The target is the outer-membrane lipoprotein carrier protein from a Myxococcales bacterium.

Target sequence: MNAFAALLIALCAPLAAPGDPGAAPAATPPPAATPPPAATPSPAEPDVRAVIDGIQKFYATATDLKASFTQTYTYKVYGRSQVSKGTVFFKKPRMMRWDYRAPAPKVFVADGRTLWVYEPDENQAFKRDLTSSQLPVALTFMSGEGRLEDEFDAKLLPSKDDRWRVELIPKRDEGDYKSLVLVVDRDTSEVRASTVVDPVGNTNEVVFSGVQTNTGLPENGFRFTPPAGVRVIAEGK

Starting minibinder sequence: DEDEVERFIIDFFDKRPPDSFRGFVVFSRLLRKYKDSPELRRLFDRYFSEHFYGYKGFFIQLYLFFSLFFG

Co-folded model of the target and the binder:
Amino acid sequence: MNAFAALLIALCAPLAAPGDPGAAPAATPPPAATPPPAATPSPAEPDVRAVIDGIQKFYATATDLKASFTQTYTYKVYGRSQVSKGTVFFKKPRMMRWDYRAPAPKVFVADGRTLWVYEPDENQAFKRDLTSSQLPVALTFMSGEGRLEDEFDAKLLPSKDDRWRVELIPKRDEGDYKSLVLVVDRDTSEVRASTVVDPVGNTNEVVFSGVQTNTGLPENGFRFTPPAGVRVIAEGK
Amino acid sequence: DEDEVERFIIDFFDKRPPDSFRGFVVFSRLLRKYKDSPELRRLFDRYFSEHFYGYKGFFIQLYLFFSLFFG
């Protein structure tokens, strides 16, 4: 987990060239004070903490997952959008695969040790060891070791449909992104869509459909061997 | 020297699709190495910022779901 996060952030972090420039366990709960009636908000507007706990429970109980995805990147400065489509697969422990099919084929696959990025149209594959201890330590907030509320401030956004919308704002602003917005299924607590909002307002939205969990995905689907003749570029070259 | 770096960068990215991962890796390393260069920052703003932020946003998504699923 941490090595994968470090890879992603290490590649992006130096863009902001000047560095910025730059508990104790709670005692017994207090006696029950008379809380404001919980029924003042309608049952359709839950406490955001309950929504986050549901999300974490949904993914904790899945042993594997398959879904179709549509990704829309919107570059605000130039008013342009790009749409990509593919299939995503997850399997515990630490196996992941994103197969982009349109507009161009790309594969991002982790087999638990190595991340491969394969671009067939470029006849090349990148290889990076996820277990390397040499990855930067600046990426701890994305390690996934804590609960979401420990790493993010969260609030429920207004919703016009039968889904919840949750905004996550990172407690440690390293300049990588401004917020995440999750669209959450009310019944299952799965994330139906996730949007990254960057500091200048560009957005990256991924929408999932056809989600299937616990179908017994085979482990060999997460192994990658470069086809003959593909250039392999390893980390550090 | 800096004219050669500029020409190399333009040639490299003109031969790559806008969302090429190789281009993202190469340019990220150039920014790290030459982070105080005004010329490289101007080239970034003019030619490469869209590709860079496209990949950065994707990797944040990828990390989020990796952490949700495996955290």
């Amino acid at each position: 987990m941490n090595a994968f996060a470090a890879l992603l952030i290490a590649l992006c972090a130096p863009l902001a060239a000047p560095g910025d420039p730059g508990a104790a366990p709670a005692a017994t709960p207090p006696p029950a004070a008379t809380p404001p009636p919980a029924a003042t908000p309608s049952p359709a507007e839950p406490d955001v903490r309950a929504v986050i706990d549901g999300i974490q429970k949904f993914y904790a109980t899945a042993t594997d997952l398959k879904a179709s995805f549509t990704q829309t990147y919107t570059y605000k400065v130039y008013g342009r959008s790009q749409v990509s489509k593919g299939t995503v697969f997850f399997k515990k422990p630490r196996m992941m695969r994103w197969d982009y099919r349109a507009p161009a084929p790309k594969v991002f696959v982790a087999d638990g040790r190595t991340l491969w990025v394969y671009e067939p149209d470029e006849n090349q594959a990148f290889k990076r060891d996820l277990t390397s201890s040499q990855l930067p330590v600046a990426l701890t907030f994305m390690s996934g070791e804590g609960r979401l509320e420990d790493e993010f401030d969260a609030k429920l956004l207004p919703s016009k449909d039968d889904r919840w919308r949750v905004e996550l704002i990172p407690k440690r602003d390293e300049g990588d992104y401004k917020s995440l917005v999750l669209v959450v299924d009310r019944d299952t607590s799965e994330v139906r869509a996730s949007t990254v909002v960057d500091p200048v307002g560009n957005t990256n939205e991924v929408v999932f459909s056809g989600v299937q969990t616990n179908t017994g995905l085979p482990e060999n689907g997460f192994r990658f061997t470069p086809p003959a003749g593909v250039r392999v570029i390893a980390e550090g070259k | 020297d800096e004219d050669e770096v500029e020409r190399f960068i333009i040639d490299f990215f003109d031969k790559r699709p806008p969302d090429s991962f190789r281009g993202f890796v190469v340019f990220s390393r150039l920014l790290r190495k030459y982070k105080d260069s005004p010329e490289l920052r101007r080239l970034f703003d003019r030619y490469f910022s869209e590709h860079f932020y496209g990949y950065k946003g994707f990797f944040i998504q990828l990390y989020l779901f990796f952490s949700l699923f495996f955290g």

Every structure and every effect on binding described here comes from a computational model and its assessment of the interface, not from measurement.

The first replacement in the binder, R32E, seems to enhance predicted affinity. The starting design cannot be placed on the target with any certainty, whereas this mutant can. Yet E32, on the binder's second helix, has no consistent partner on the target, so the contacts do not explain the gain. R32E is kept, and the mutant becomes the parent, the best design so far, on which the next replacement is made.

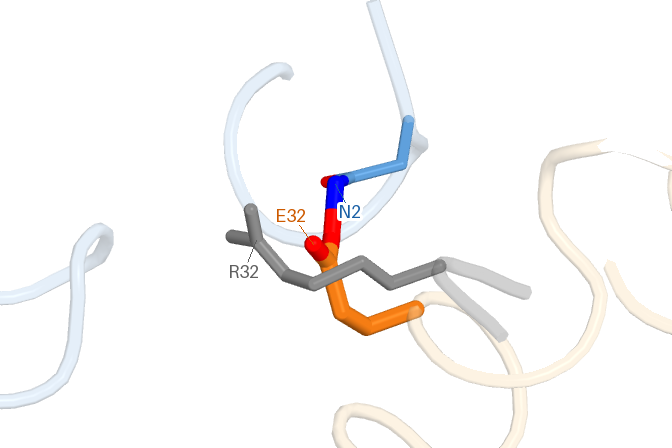
R32E near target N2, with the old binder laid onto the new pose, the old side chain in gray, the new one in orange and the target in blue. The close-ups each come from a single predicted structure, whose polar contacts are dashed; the text goes by what most predictions agree on, which may be fewer bonds.

Mutant E32G behaves in the model as a compromised binder. The glutamate has no lasting contact to lose, but with glycine the placement becomes uncertain again. Removing the arginine is evidently not enough; perhaps the negative charge matters, or glycine loosens the helix. The parent keeps E32.

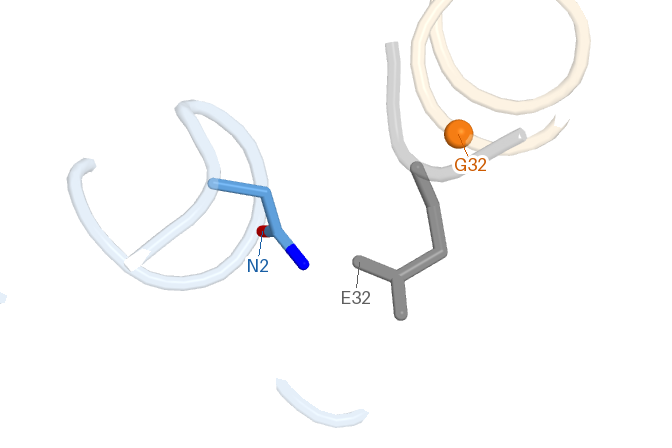
E32G near target N2, with the mutant laid onto the parent's pose.

In the presence of R22Y+Y53I+Y63K, modelled binding appears enhanced. On helix 2, binder R22 lies against target Q124, F126 and I233, uncomfortably near the positive charge of target R231. Tyrosine keeps the F126 and I233 contacts without that repulsion. On helix 3, binder I53 reaches target Y75 as well as Y73, while K63 retains the old tyrosine's contact with target F141, adds G144 and forms a salt bridge with E174.

The binder also shifts. Its F21 meets target F108, its F59 meets target F141 and its Y55 hydrogen-bonds to target K106, while its K56 stops packing against target D176 and its Q61 loses a hydrogen bond to target N204. Better charge matching is a plausible reason for the gain, though no single replacement can be credited. All three go forward.

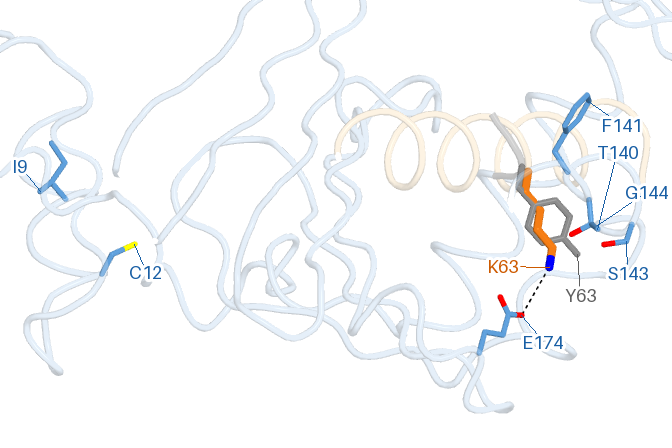
Y63K with the surrounding target residues, including T140, F141, G144 and E174.

Following S67K, the complex shows essentially unchanged binding in the prediction. Binder S67, on helix 3, hydrogen-bonds to the backbone of a target loop at G144 and G146. Lysine gives up G144, keeps the bond to G146 and stretches along target R147 and L148 to a salt bridge with E151. It looks like an even trade, and the serine stays in the parent.

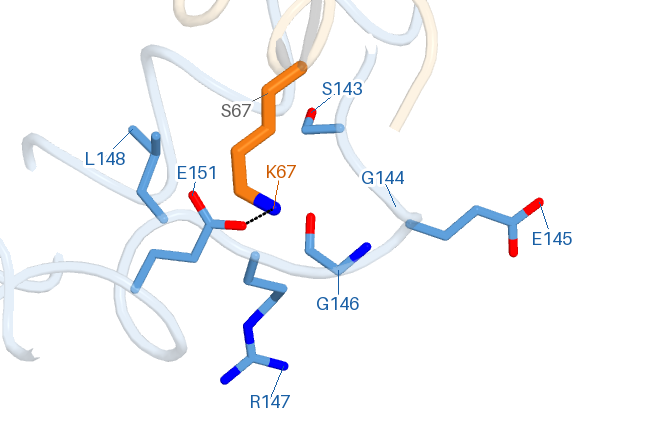
S67K beside the target stretch from S143 to L148, and E151.

S20T+E50G+K56E seems to diminish predicted affinity sharply. In the binder's loop, S20 only grazes target E119, and threonine rests on E122 instead. On helix 3, binder position 50 is marginal before and after, although glycine may weaken the helix. The clearest suspect is K56E, which turns a salt bridge with target D176 into a confrontation of negative charges, but it is not tested alone. The binder moves, parting its P17 from target E122 and its F59 from target F141. None of the three is retained.

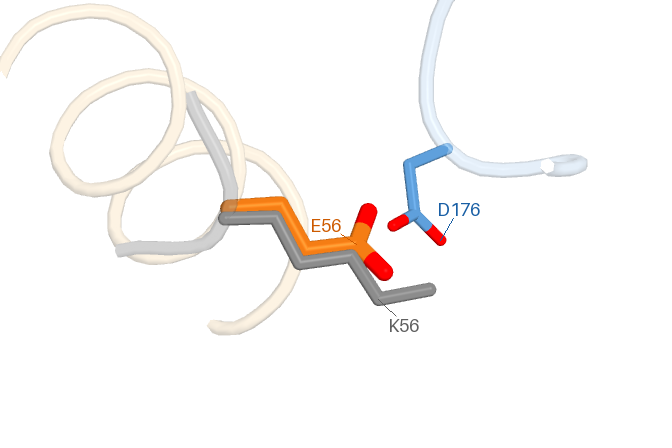
K56E and target D176.

Mutant S49D is computed to bind about as well as the parent. Serine and aspartate at this helix 3 position both just brush target Y75, so the new charge presumably has little to act on. Binder S67 loses its hydrogen bond to the backbone of target G146 at no evident cost. The parent is unchanged.

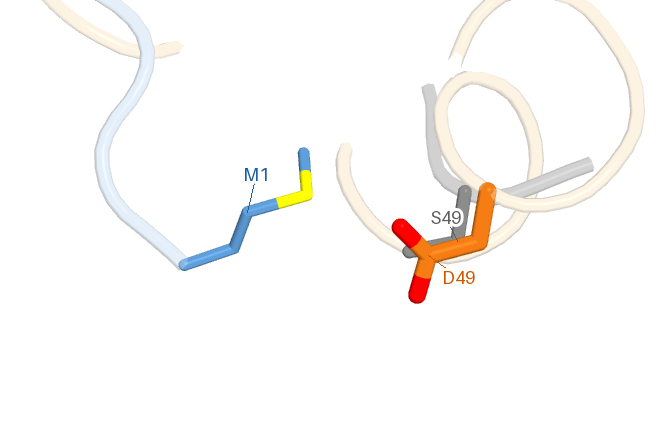
S49D with target M1.

With R29D+F59M+S67K present, predicted binding appears enhanced. Binder R29, on helix 2, has mixed surroundings, pairing with target E235 but sitting close to target R128. The shorter aspartate leaves both, settles against target P136 and hydrogen-bonds to the backbone of V137. Binder V25 and E32 now engage the same target loop. On helix 3, M59 keeps target F141 but lacks the phenylalanine's contacts with F108, A138 and L139, and K67 exchanges the serine's backbone bonds for a salt bridge with target E151. Binder Y55 now leans on target K106 instead of hydrogen-bonding to it.

Since S67K alone is neutral on this same parent, the gain probably needs one or both of the other replacements, and the closer fit of helix 2 is an attractive explanation. The triple mutant becomes the parent.

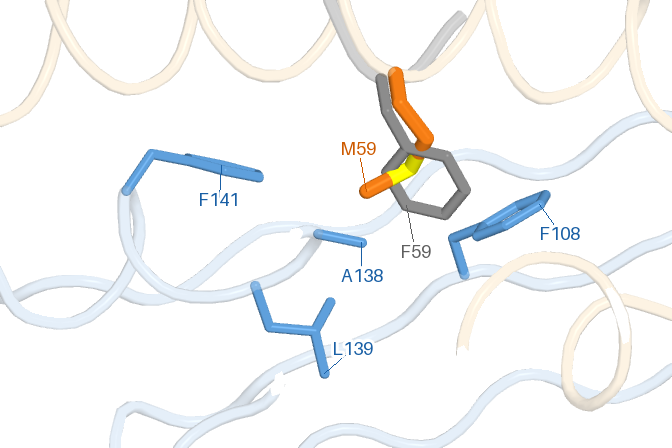
F59M among target F108, A138, L139 and F141.

Following L62V, the modelled complex shows improved binding. Binder L62 points from helix 3 into a hydrophobic patch formed by target M96, W98 and F141. Valine, although smaller, keeps these partners and adds F108, which suggests that a compact side chain lets the helix seat better against the target's strands. A hydrogen bond from binder Q61 to target N204, present again in the parent, is lost. V62 is carried forward.

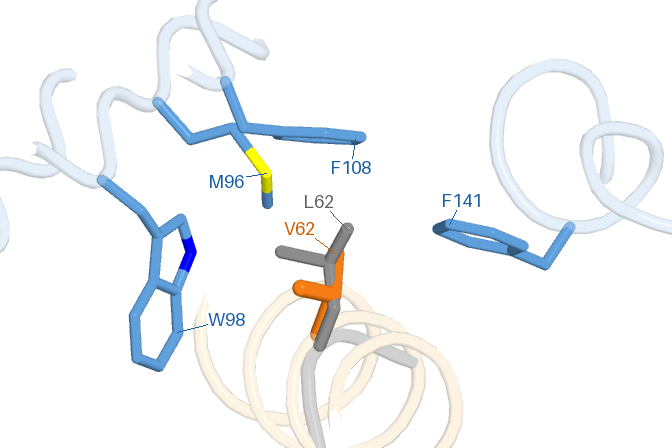
L62V with target M96, W98, F108 and F141.

R16Y seems to raise the computed affinity. Arginine at this position, in the loop after binder helix 1, makes no persistent contact, whereas tyrosine lies against target R231 and I233. A neutral ring can cover both side chains, where an arginine would presumably be repelled by R231. Next door, the backbone of binder K15 gains a hydrogen bond to target R231, and farther away binder V25 reaches target F126 and binder F65 reaches target W98. Y16 joins the parent.

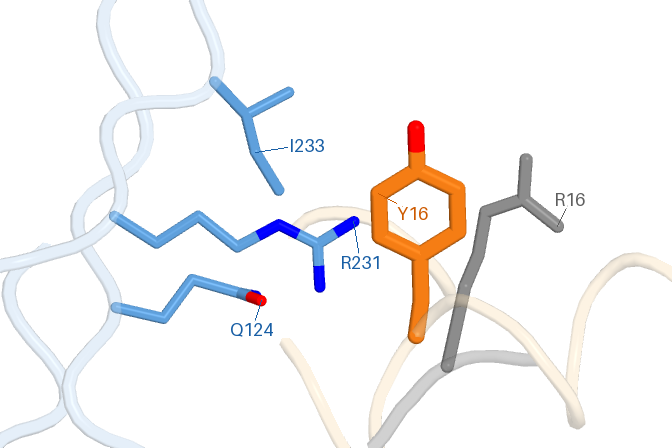
R16Y with target Q124, R231 and I233.

Mutant F21N+Y22F+F70M behaves as a severely compromised binder in the prediction. Binder F21 sits against target F108, V117 and F126, with its backbone bonded to E119; the small, polar asparagine abandons all of this and only skims target Y100 and K106. Binder F22 leaves target I233 for V117, E119 and Q124, still touching F126. At the end of helix 3, M70 keeps target K92, R94 and M95 but loses the ring's contacts with F90 and K91.

The binder shifts, and its K15, Y16 and P17 lose their holds on target R231 and E122. New contacts from binder D29 to target R128 and from binder K67 to target L148 do not make up the difference. Losing the F21 ring is a likely cause, though the replacements cannot be separated, and all are discarded.

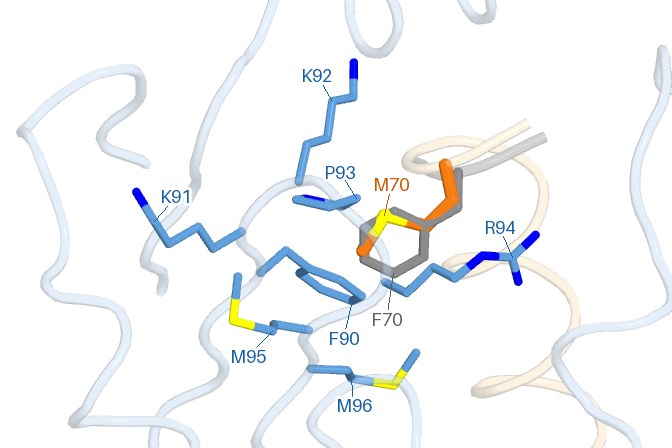
F70M against the target segment from F90 to M96.

In the presence of F66W, predicted binding appears unaffected. Either ring on helix 3 contacts target R94, M96, F141 and M142, and the indole adds a hydrogen bond to the backbone of F141. The site seems to have room for a larger aromatic without rewarding it, so the parent keeps F66.

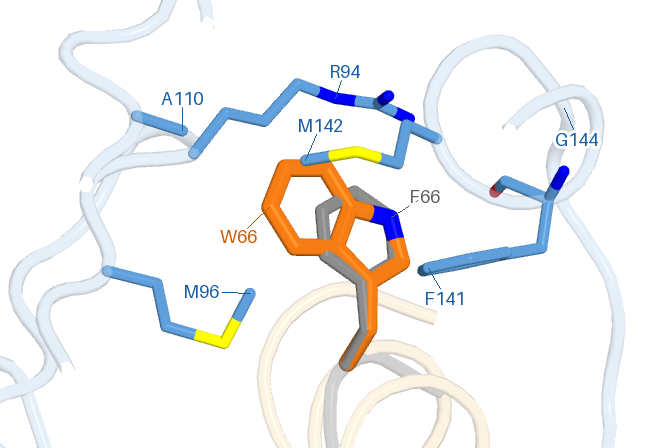
F66W with nearby target residues, including R94, M96, F141 and M142.

Following F21M+E32D+K67L, the complex shows greatly impaired binding in the model. Binder M21 preserves the contacts with target F108 and V117 and the backbone bond to E119, but misses F126. Binder D32 touches target V137 just as the glutamate does. Binder L67 lies along target G146, R147 and E151 but cannot form the lysine's salt bridge. The binder's loop suffers too, with Y16 leaving target R231 and P17 leaving target E122 and Q124. A large loss again accompanies removal of F21, although the other replacements may share the blame. The parent stands.

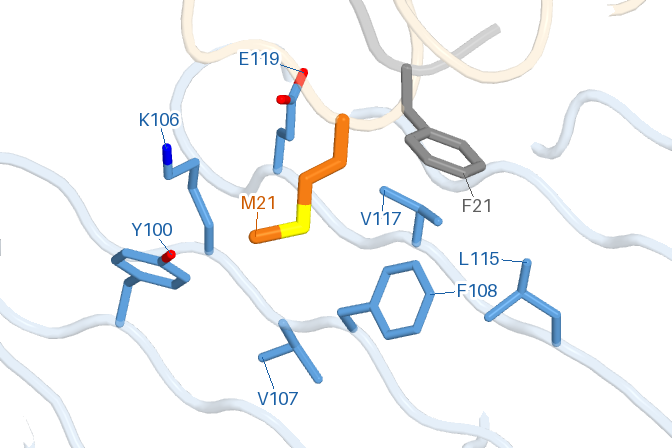
F21M with target residues including F108, L115, V117 and E119.

F24I seems to diminish predicted affinity by a wide margin. The phenylalanine, on helix 2, has only a modest contact with target A138, and isoleucine loses it. Binder V25 picks up target L139, but binder Y16 again separates from target R231, and binder P17 from target E122 and Q124. The local change seems too small for such an effect, so the ring may also help to position helix 2 and the loop before it. F24 is retained.

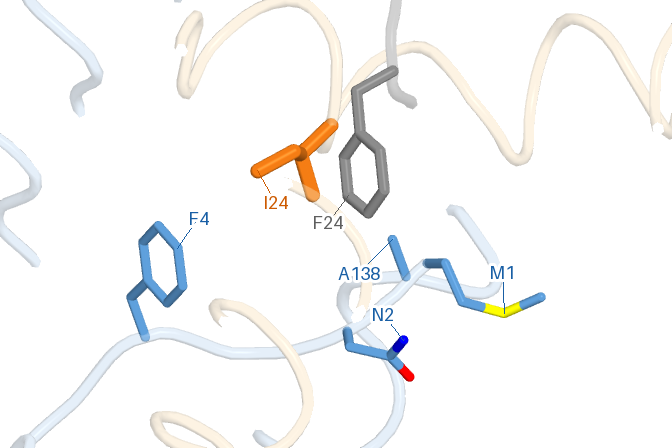
F24I with target M1, N2, F4 and A138.

Mutant I53M is predicted to be roughly equivalent to the parent. By now binder I53 makes only glancing contact with target Y73 and Y75, and methionine is just as tentative with Y73 and D198. The backbone of binder G54 gains a hydrogen bond to target Y73, but the position appears peripheral, and the isoleucine stays.

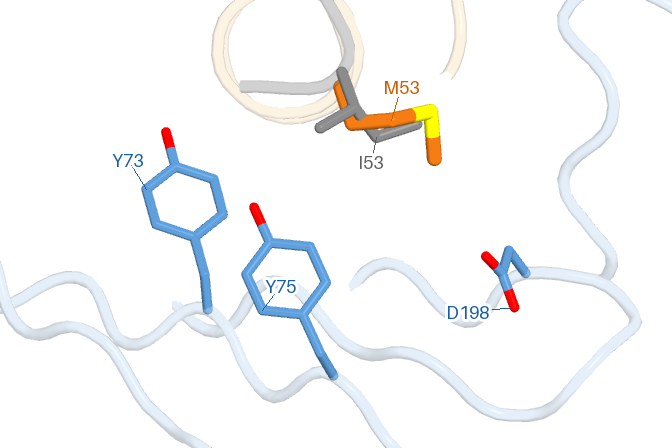
I53M with target Y73, Y75 and D198.

With F69Y in place, computed binding appears much the same. Binder F69, near the end of helix 3, occupies a pocket lined by target Y59, A62 to L65 and F90 to K92. Tyrosine stays in that pocket and hydrogen-bonds to the backbone of target A62, T63 and D64, but gives up packing with T63 and L65 and the backbone bond to K92. Binder F70 also loses target K91. The gains and losses apparently cancel, and the replacement is not adopted.

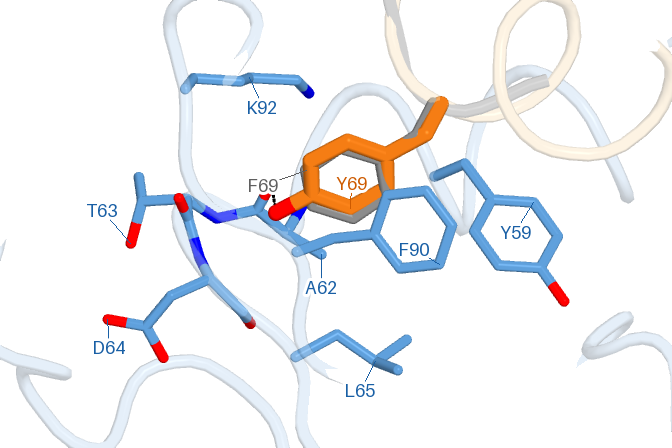
F69Y with target Y59, A62 to L65, F90 and K92.

Following F58Y+F66L+F69V, the predicted complex shows much weaker binding. All three positions lie on helix 3. Binder Y58 keeps target Y100 but trades W98 and F108 for Q71, perhaps because its hydroxyl prefers polar company. Binder L66 holds target M96, F141 and M142 and loses R94. Binder V69 reaches only target F90 in the pocket that phenylalanine fills. Elsewhere, binder V62 and L68 lose target F108 and I55, respectively, while binder F21 and F70 gain target L139 and P93. The underfilled pocket is the most conspicuous defect, though its share is not isolated, and the mutant is dropped.

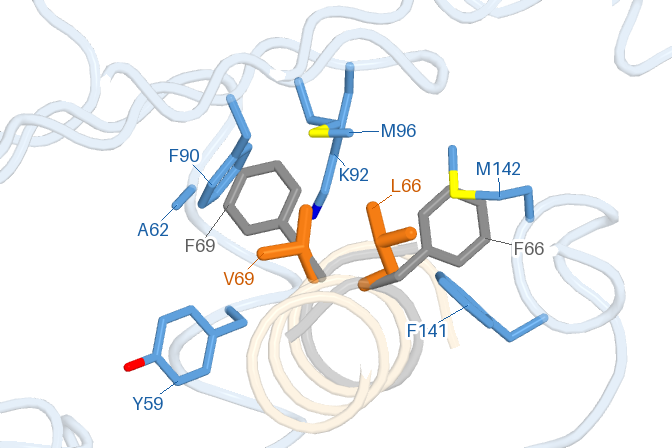
F69V and F66L with target Y59, A62, F90, K92, M96, F141 and M142.

The best design overall is therefore the parent established by R16Y. It carries R16Y+R22Y+R29D+R32E+Y53I+F59M+L62V+Y63K+S67K, has a confidently modelled interface and is predicted to bind far better than the starting design.

Final sequence: DEDEVERFIIDFFDKYPPDSFYGFVVFSDLLEKYKDSPELRRLFDRYFSEHFIGYKGFMIQVKLFFKLFFG

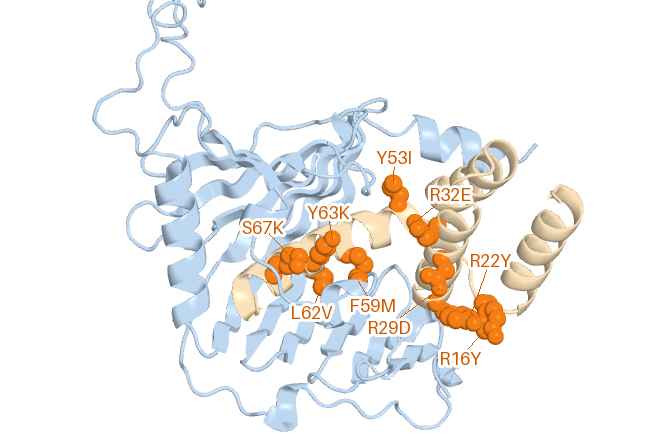
The whole final complex, with the target in pale blue, the binder in pale orange and the side chains that differ from the start as orange spheres.

What the predictions favor against this target is a largely hydrophobic face on binder helix 3. Binder F58, M59, V62, F65 and F66 cover the surface around target M96, W98, F108 and F141, and binder F69 and F70 sit around target F90 to K92. Size needs judging site by site: valine does better than leucine at binder position 62, while position 66 accepts phenylalanine or tryptophan and position 69 phenylalanine or tyrosine. Along the edge, binder lysines 56, 63 and 67 complement the acidic target residues D176 and E151, the latter pairing with both K63 and K67 in the final model, although K67 brings no gain alone.

Helix 2 and the preceding loop supply the rest. Here the favored binder has aromatic F21 against target F108, V117 and F126, phenylalanine at 24 beside target A138, and tyrosines rather than arginines at 16 and 22, near target R231 and I233. Its acidic D29 and E32 lie along the target loop at P136 and V137.

The predictions argue directly against isoleucine at binder position 24 and glycine at 32. With less certainty, because the evidence comes from combined replacements, they also discourage removing the rings at binder positions 21 and 69 or placing a negative charge opposite target D176. An added hydrogen bond or salt bridge is often no improvement in itself, whereas most of the large predicted losses come with the binder's loop slipping away from target E122 or R231.